Side-chain changes in a minibinder against a DUF6630 family protein

The target is a DUF6630 family protein from Enterovibrio norvegicus.

Target sequence: MDYIIKISKILLNEKFENFQSCLMLLTEKPEEYEAEGLSDKYDFSPDDIDEEYVAEEFFEEFCQTENLTLIIDWSGEDDEGQLDYFISSRMNEMGVGNVDLSIVKEWDASVSLSDYAKGEYIVEKFKVLSSYIDSKYLKLVFINNGGDCYMPFIVSVSDFIDLKKIAIEDEDYYIHDIESM

Starting binder sequence: VPAPFSEEFLERLARRSRRAAFLLRRLYEADSPAEKRKRARRLRKYIDQQFSRETPIGRAVRRAFAALE

Predicted structure:
Amino acid sequence: MDYIIKISKILLNEKFENFQSCLMLLTEKPEEYEAEGLSDKYDFSPDDIDEEYVAEEFFEEFCQTENLTLIIDWSGEDDEGQLDYFISSRMNEMGVGNVDLSIVKEWDASVSLSDYAKGEYIVEKFKVLSSYIDSKYLKLVFINNGGDCYMPFIVSVSDFIDLKKIAIEDEDYYIHDIESM
Amino acid sequence: VPAPFSEEFLERLARRSRRAAFLLRRLYEADSPAEKRKRARRLRKYIDQQFSRETPIGRAVRRAFAALE
Repeated sequence: MDYIIKISKILLNEKFENFQSCLMLLTEKPEEYEAEGLSDKYDFSPDDIDEEYVAEEFFEEFCQTENLTLIIDWSGEDDEGQLDYFISSRMNEMGVGNVDLSIVKEWDASVSLSDYAKGEYIVEKFKVLSSYIDSKYLKLVFINNGGDCYMPFIVSVSDFIDLKKIAIEDEDYYIHDIESM
Repeated sequence: VPAPFSEEFLERLARRSRRAAFLLRRLYEADSPAEKRKRARRLRKYIDQQFSRETPIGRAVRRAFAALE
């Protein structure tokens, strides 16, 4: 089983079957894919297919569309509060009631961007967020896709354990945790 | 119309991201205004997600994109 399929089975949980169905239409029945409006929905058309990377590329669009991840530049958020909103929303969807990021917001107010070397602020913010996420018995993981970006996911502890069992097959595409940052 | 980038540039870009090189070439090859707009939107999104504005290659791919759009 392809590495991307193994990790997507865990990361997508109940959405995995829909992901596979859409991917199959994209690659095998492109006219049906278009007729279902999926090019607009996932912002990925049959014309965008690179056969070598289609599974990874579609997975990333699917996850963004389903609000399972977002893309954060190495230099930080494009929109203030974007990451906090994503984390809060995901934790709430995963059953954490009363998500309260006040500790993260207090940390954010206590620091100046000018005090960080390029790329250090966002890493420190992820560490602060990870501590909060851990305190709610969830885990923060990332996909490294070779880009100048971070692609975070929130998973259960059991899914985190399962993800760590999957052998990395590509140095430029793998899942990692905050400890490996 | 000659490309605003060399094959040497495409090879360098492809070493960083094969997807970016693929999308840039497809934009250059667009045969209609509608296809050009569609492929430009996809490439812009990909560049913004995957390339920092602060790296030489990130600036170079943005310059090539701007010359095509």

All structures here are computed, and every statement about binding is a prediction drawn from a modeled interface, not a measurement.

Step 1. The starting design is the first reference. Binder Phe22, which rests against target Ile49 from helix 2, changes to Tyr. This is predicted to impair binding severely. No reliable pose emerges, so the cause is uncertain, but the added hydroxyl may be costly to bury.

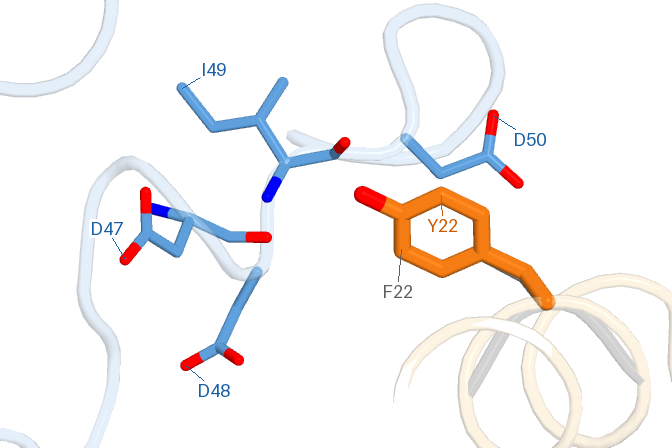
Phe22 to Tyr, overlaid on the reference pose near target Asp47, Ile49 and Asp50, with the old side chain gray, the new one orange and target residues blue. The close-ups each come from a single predicted structure, whose polar contacts are dashed; the text counts only contacts that most of the models share.

Step 2. Binder Arg19 and Phe51 both change to His. The arginine forms a salt bridge with target Glu57, while the phenylalanine, in a loop, grazes Asp73 and Asp148. The pair is predicted to impair binding greatly. The complex cannot be modeled with confidence. Histidine, short and mostly neutral, would replace the salt bridge poorly, though either change could be responsible.

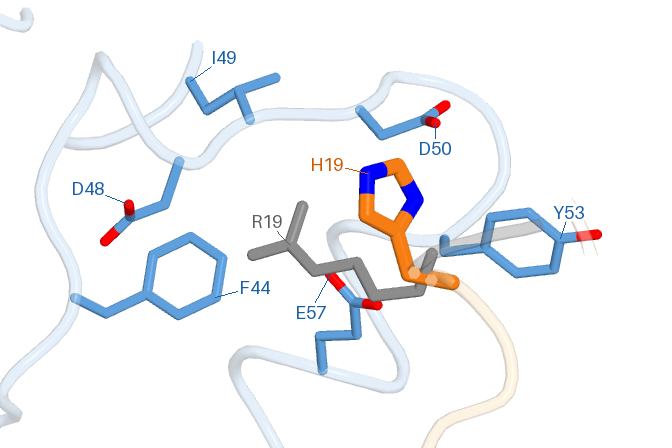
Arg19 to His, near target Asp50, Tyr53 and Glu57.

Step 3. The binder takes Phe22 to Arg and Arg53 to Glu, altering the contact with target Ile49 and a loop residue that brushes Asp78. Modeled binding is greatly impaired, and the pose is unresolved. Losing the ring and adding negative charge near an acidic target are both plausible causes.

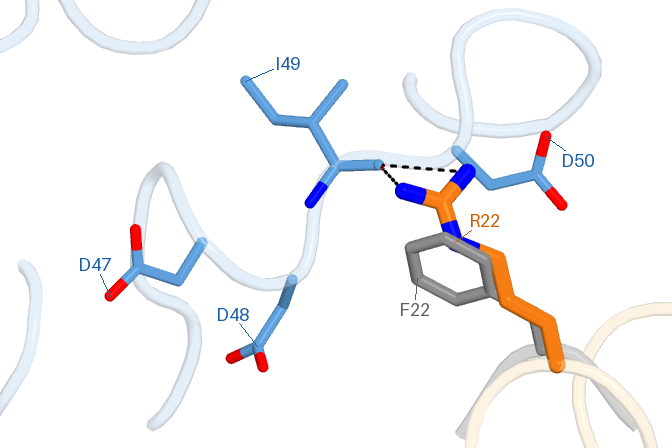
Phe22 to Arg, near target Asp47, Ile49 and Asp50.

Step 4. Binder Phe22 to Arg is now paired with Lys45 to Asn. The lysine, in helix 3, bridges target Asp43 and Glu61. Together the changes are predicted to impair binding. No dependable pose results, but neutral Asn cannot keep those salt bridges, and the ring is again missing.

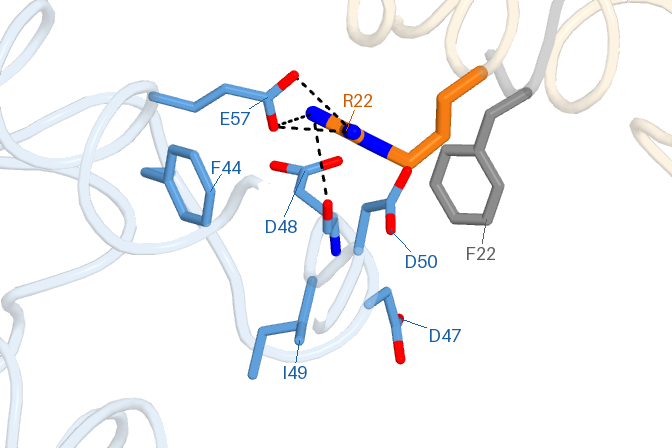
Phe22 to Arg, near target Phe44, Ile49 and Glu57.

Step 5. Binder Glu35, in helix 3 and without a lasting target contact, changes to His, and Phe51, lightly touching target Asp73 and Asp148, changes to Lys. The prediction is that binding is badly impaired. The binder finds no convincing placement, and the sparse original contacts do not explain why.

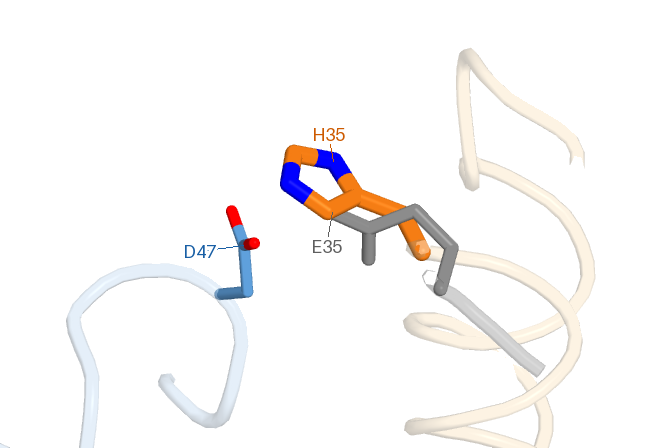
Glu35 to His, overlaid on the reference pose near target Asp47.

Step 6. Helix 3 of the binder takes Lys38 to Gln and Arg42 to Ser. The lysine pairs with target Asp47, and the arginine lies against Asp48 and pairs with Glu61. This step is predicted to impair binding. The pose becomes uncertain, probably because two positive charges facing acidic residues disappear together.

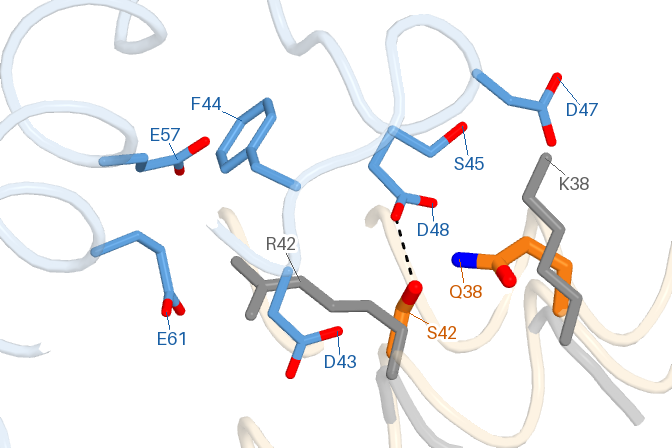
Arg42 to Ser and Lys38 to Gln, near target Asp47, Asp48 and Glu61.

Step 7. Binder Leu23, in helix 2, and Gln49, in helix 3, both change to Lys. The leucine has no steady partner, while the glutamine hydrogen-bonds to target Gln64 and touches Ile71. The pair is predicted to improve binding greatly and becomes the reference. Lys23 forms salt bridges with target Asp50 and Glu57, and Lys49 with Asp43 and Glu61. The pose shifts: binder Arg16 loses its salt bridge to Asp148, and Arg18 leaves Glu52 and Tyr53 for Asp172. Better charge matching is the likely benefit, although neither lysine is tested alone.

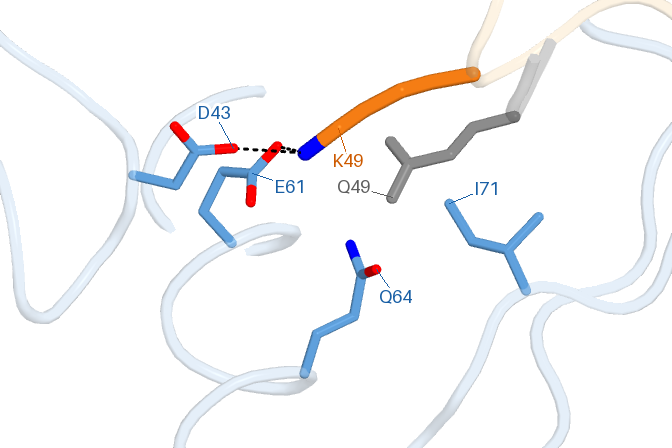
Gln49 to Lys, near target Asp43, Glu61, Gln64 and Ile71.

Step 8. Binder Arg16, in helix 1, hydrogen-bonds to the backbone of target Gly146 and Gly147 and changes to Gln. The change is predicted to improve binding and is carried into the reference. Gln16 keeps only the bond to Gly146, so the contacts do not account for the gain. With no salt bridge left here, a neutral hydrogen-bonding group may suffice.

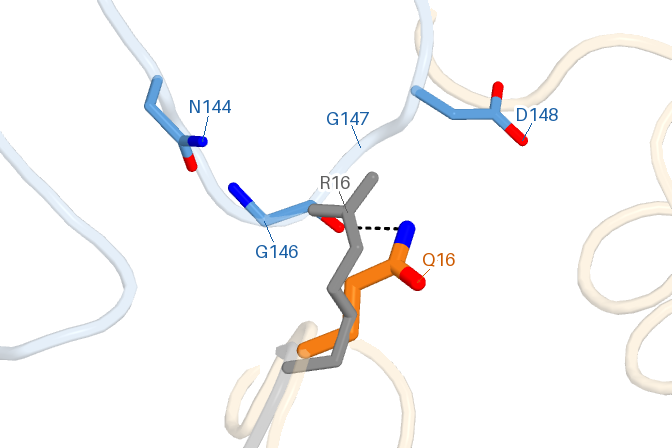
Arg16 to Gln, near target Gly146, Gly147 and Asp148.

Step 9. The changes are binder Phe22 to Lys and Thr55 to Ser. In the shifted pose, the ring lies against target Asp50, Glu52 and Tyr53, while the loop threonine touches Trp74 and hydrogen-bonds to Asp148. Binding is predicted to be severely impaired. No trustworthy pose remains. Lost ring packing is a possible cause, but this step cannot separate the two changes.

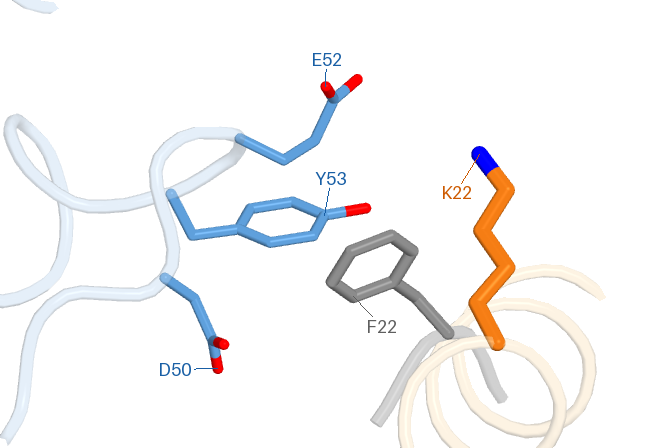
Phe22 to Lys, overlaid on the reference pose near target Asp50, Glu52 and Tyr53.

Step 10. Binder Val1, which has no steady contact, changes to Ser, and Gln50 in helix 3 changes to Leu. The glutamine hydrogen-bonds to target Asn145 and makes backbone bonds with Asp148 and Cys149. Predicted binding is essentially unchanged, and the reference stays. Ser1 remains free. Leu50 sits against Ile71, Asn145 and Cys149 and keeps the backbone bond to Asp148, so new packing may offset the lost hydrogen bonds.

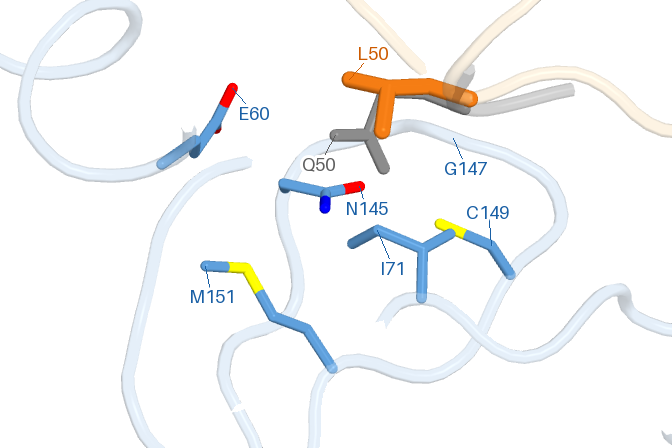
Gln50 to Leu, near target Ile71, Asn145 and Cys149.

Step 11. Binder Ser17, a loop residue against target Gly146, changes to Lys, and Arg19 changes to Asn. The arginine lies along Tyr53 and bridges Glu57 and Glu60. These changes are predicted to impair binding sharply. Lys17 spreads over target Asn145 to Gly147, and Asn19 touches Tyr53 and hydrogen-bonds to Glu56. Both salt bridges from position 19 vanish, as do one each from binder Arg41 and Arg42, which probably outweighs the gains.

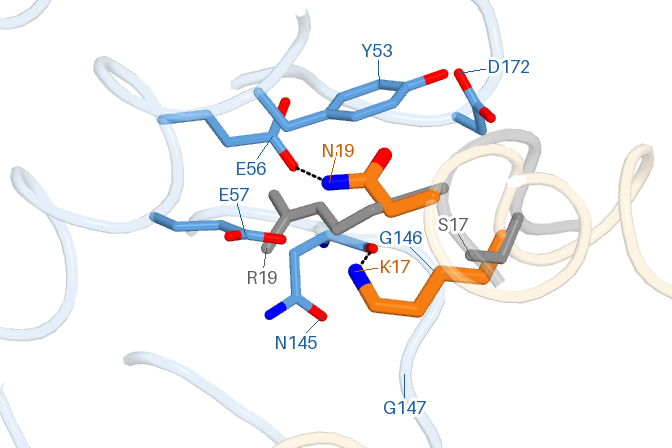
Arg19 to Asn and Ser17 to Lys, near target Tyr53, Glu56, Glu57 and Gly146.

Step 12. Binder Phe22 to Lys is made alone, at the contact with target Asp50, Glu52 and Tyr53. It is predicted to impair binding greatly. The pose is again undefined, so this change could by itself account for step 9. Despite the neighboring acids, the site appears to prefer a flat, nonpolar ring to a positive charge.

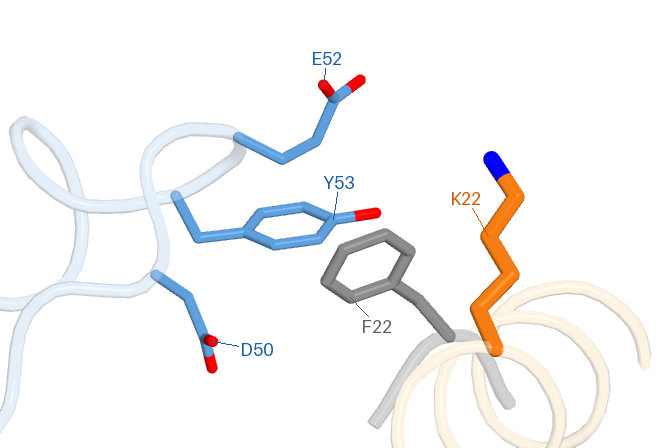
Phe22 to Lys, overlaid on the reference pose beside target Asp50, Glu52 and Tyr53.

Step 13. Binder Ser52, in the loop after helix 3, changes to Leu. The serine hydrogen-bonds to target Asp73 and, through its backbone, to Asp148. Computed binding is heavily impaired, with no credible pose. Leucine lacks the hydroxyl for Asp73, and its bulk may disrupt the close backbone approach.

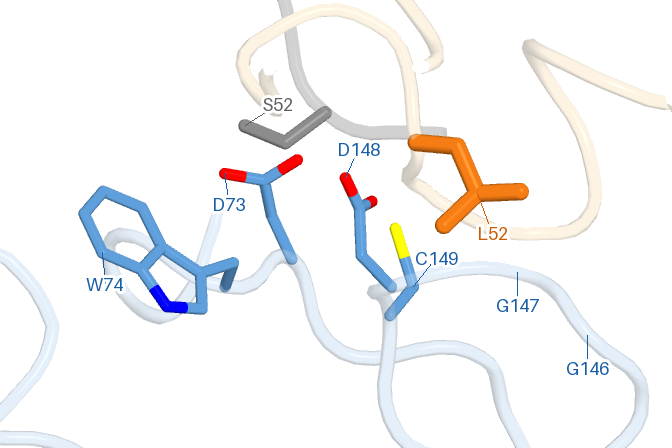
Ser52 to Leu, overlaid on the reference pose near target Asp73, Trp74 and Asp148.

Step 14. Binder Arg19, which bridges target Glu57 and Glu60, changes to Lys, and Phe51, resting on Gly147, changes to Ala. The combination is predicted to impair binding severely. The model settles on no pose. Lysine keeps the charge but lacks the broad guanidinium group suited to spanning two carboxylates, and alanine covers little surface. Either loss may matter.

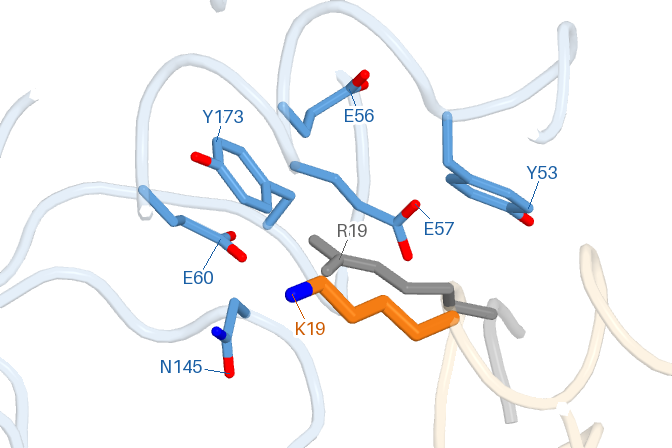
Arg19 to Lys, overlaid on the reference pose near target Tyr53, Glu57 and Glu60.

Step 15. The binder takes Lys45 to Arg and Phe51 to Leu. The lysine bonds to the backbone of target Asp43 and pairs with Asp48, and the ring covers Gly147. This is predicted to impair binding. Arg45 keeps both interactions and adds a salt bridge to Glu61, but Leu51 only skims Gly147 and Asp148, and binder Gln16 and Ser17 lose contact with Gly146. A looser fit on this target loop may outweigh the extra salt bridge.

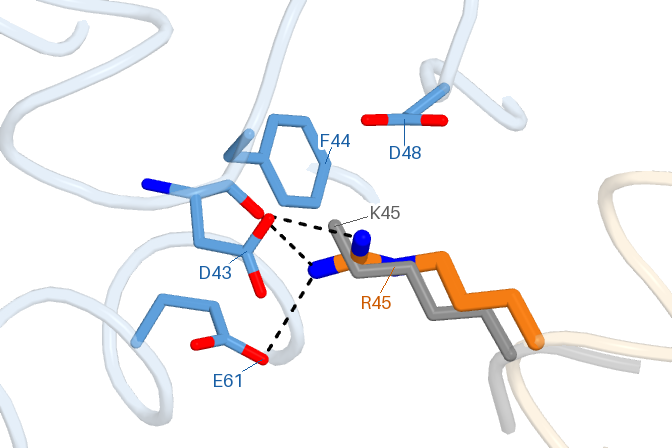
Lys45 to Arg, near target Asp43, Asp48 and Glu61.

Step 16. In the binder loop, Glu54 changes to Lys and Thr55 to Ser. The glutamate touches target Trp74, hydrogen-bonds to Ser75 and pairs with Lys118, but lies near the like-charged Asp73. The threonine contacts Trp74 and Asp148. The pair is predicted to improve binding and becomes the reference. Lys54 rests against Ser75, Ser55 keeps the Trp74 contact and the hydrogen bond to Asp148, and binder Ser52 and Pro56 now also meet Trp74. Relief of repulsion and a closer fit on the indole ring are plausible reasons, though the changes share the credit.

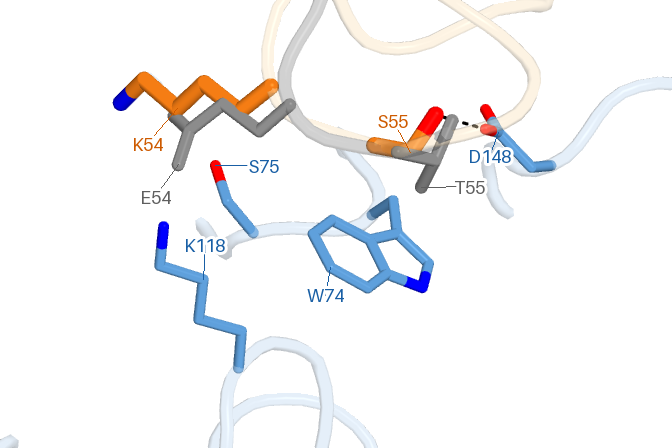
Glu54 to Lys and Thr55 to Ser, near target Trp74, Ser75, Lys118 and Asp148.

The best design carries Arg16 to Gln, Leu23 to Lys, Gln49 to Lys, Glu54 to Lys and Thr55 to Ser. Its interface is modeled with confidence, and it is predicted to bind far better than the starting design.

Final binder sequence: VPAPFSEEFLERLARQSRRAAFKLRRLYEADSPAEKRKRARRLRKYIDKQFSRKSPIGRAVRRAFAALE

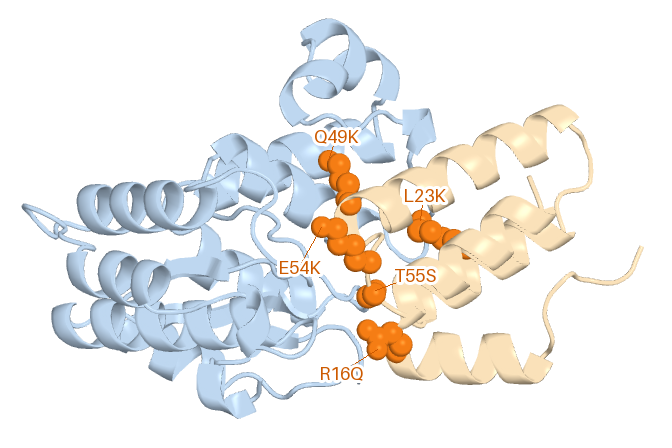
The final complex, with the target pale blue, the binder pale orange and the side chains that differ from the start as orange spheres.

The predictions favor long, positive side chains facing the target's acidic surface. Binder Arg19 serves Glu57 and Glu60, Lys23 serves Asp50 and Glu57, and Arg42, Lys45 and Lys49 together cover Asp43, Asp48, Asp50 and Glu61. Charge is not favored everywhere: position 16 does better with Gln, and position 22 prefers Phe against target Tyr53 and its neighbors.

Along the target loop from Asn145 to Cys149, the models favor backbone hydrogen bonds from binder positions 50 and 52, with either Gln or Leu tolerated at 50. Small hydroxyl side chains at 52 and 55 suit target Asp73, Asp148 and Trp74. Phe51 over Gly147 and Arg19 both seem worth keeping, although neither is ever changed alone. The predictions argue against replacing Phe22, even with Tyr, putting a bulky nonpolar residue at 52, or stripping positive charge from the contact face, and more tentatively against an acid at 54 beside target Asp73.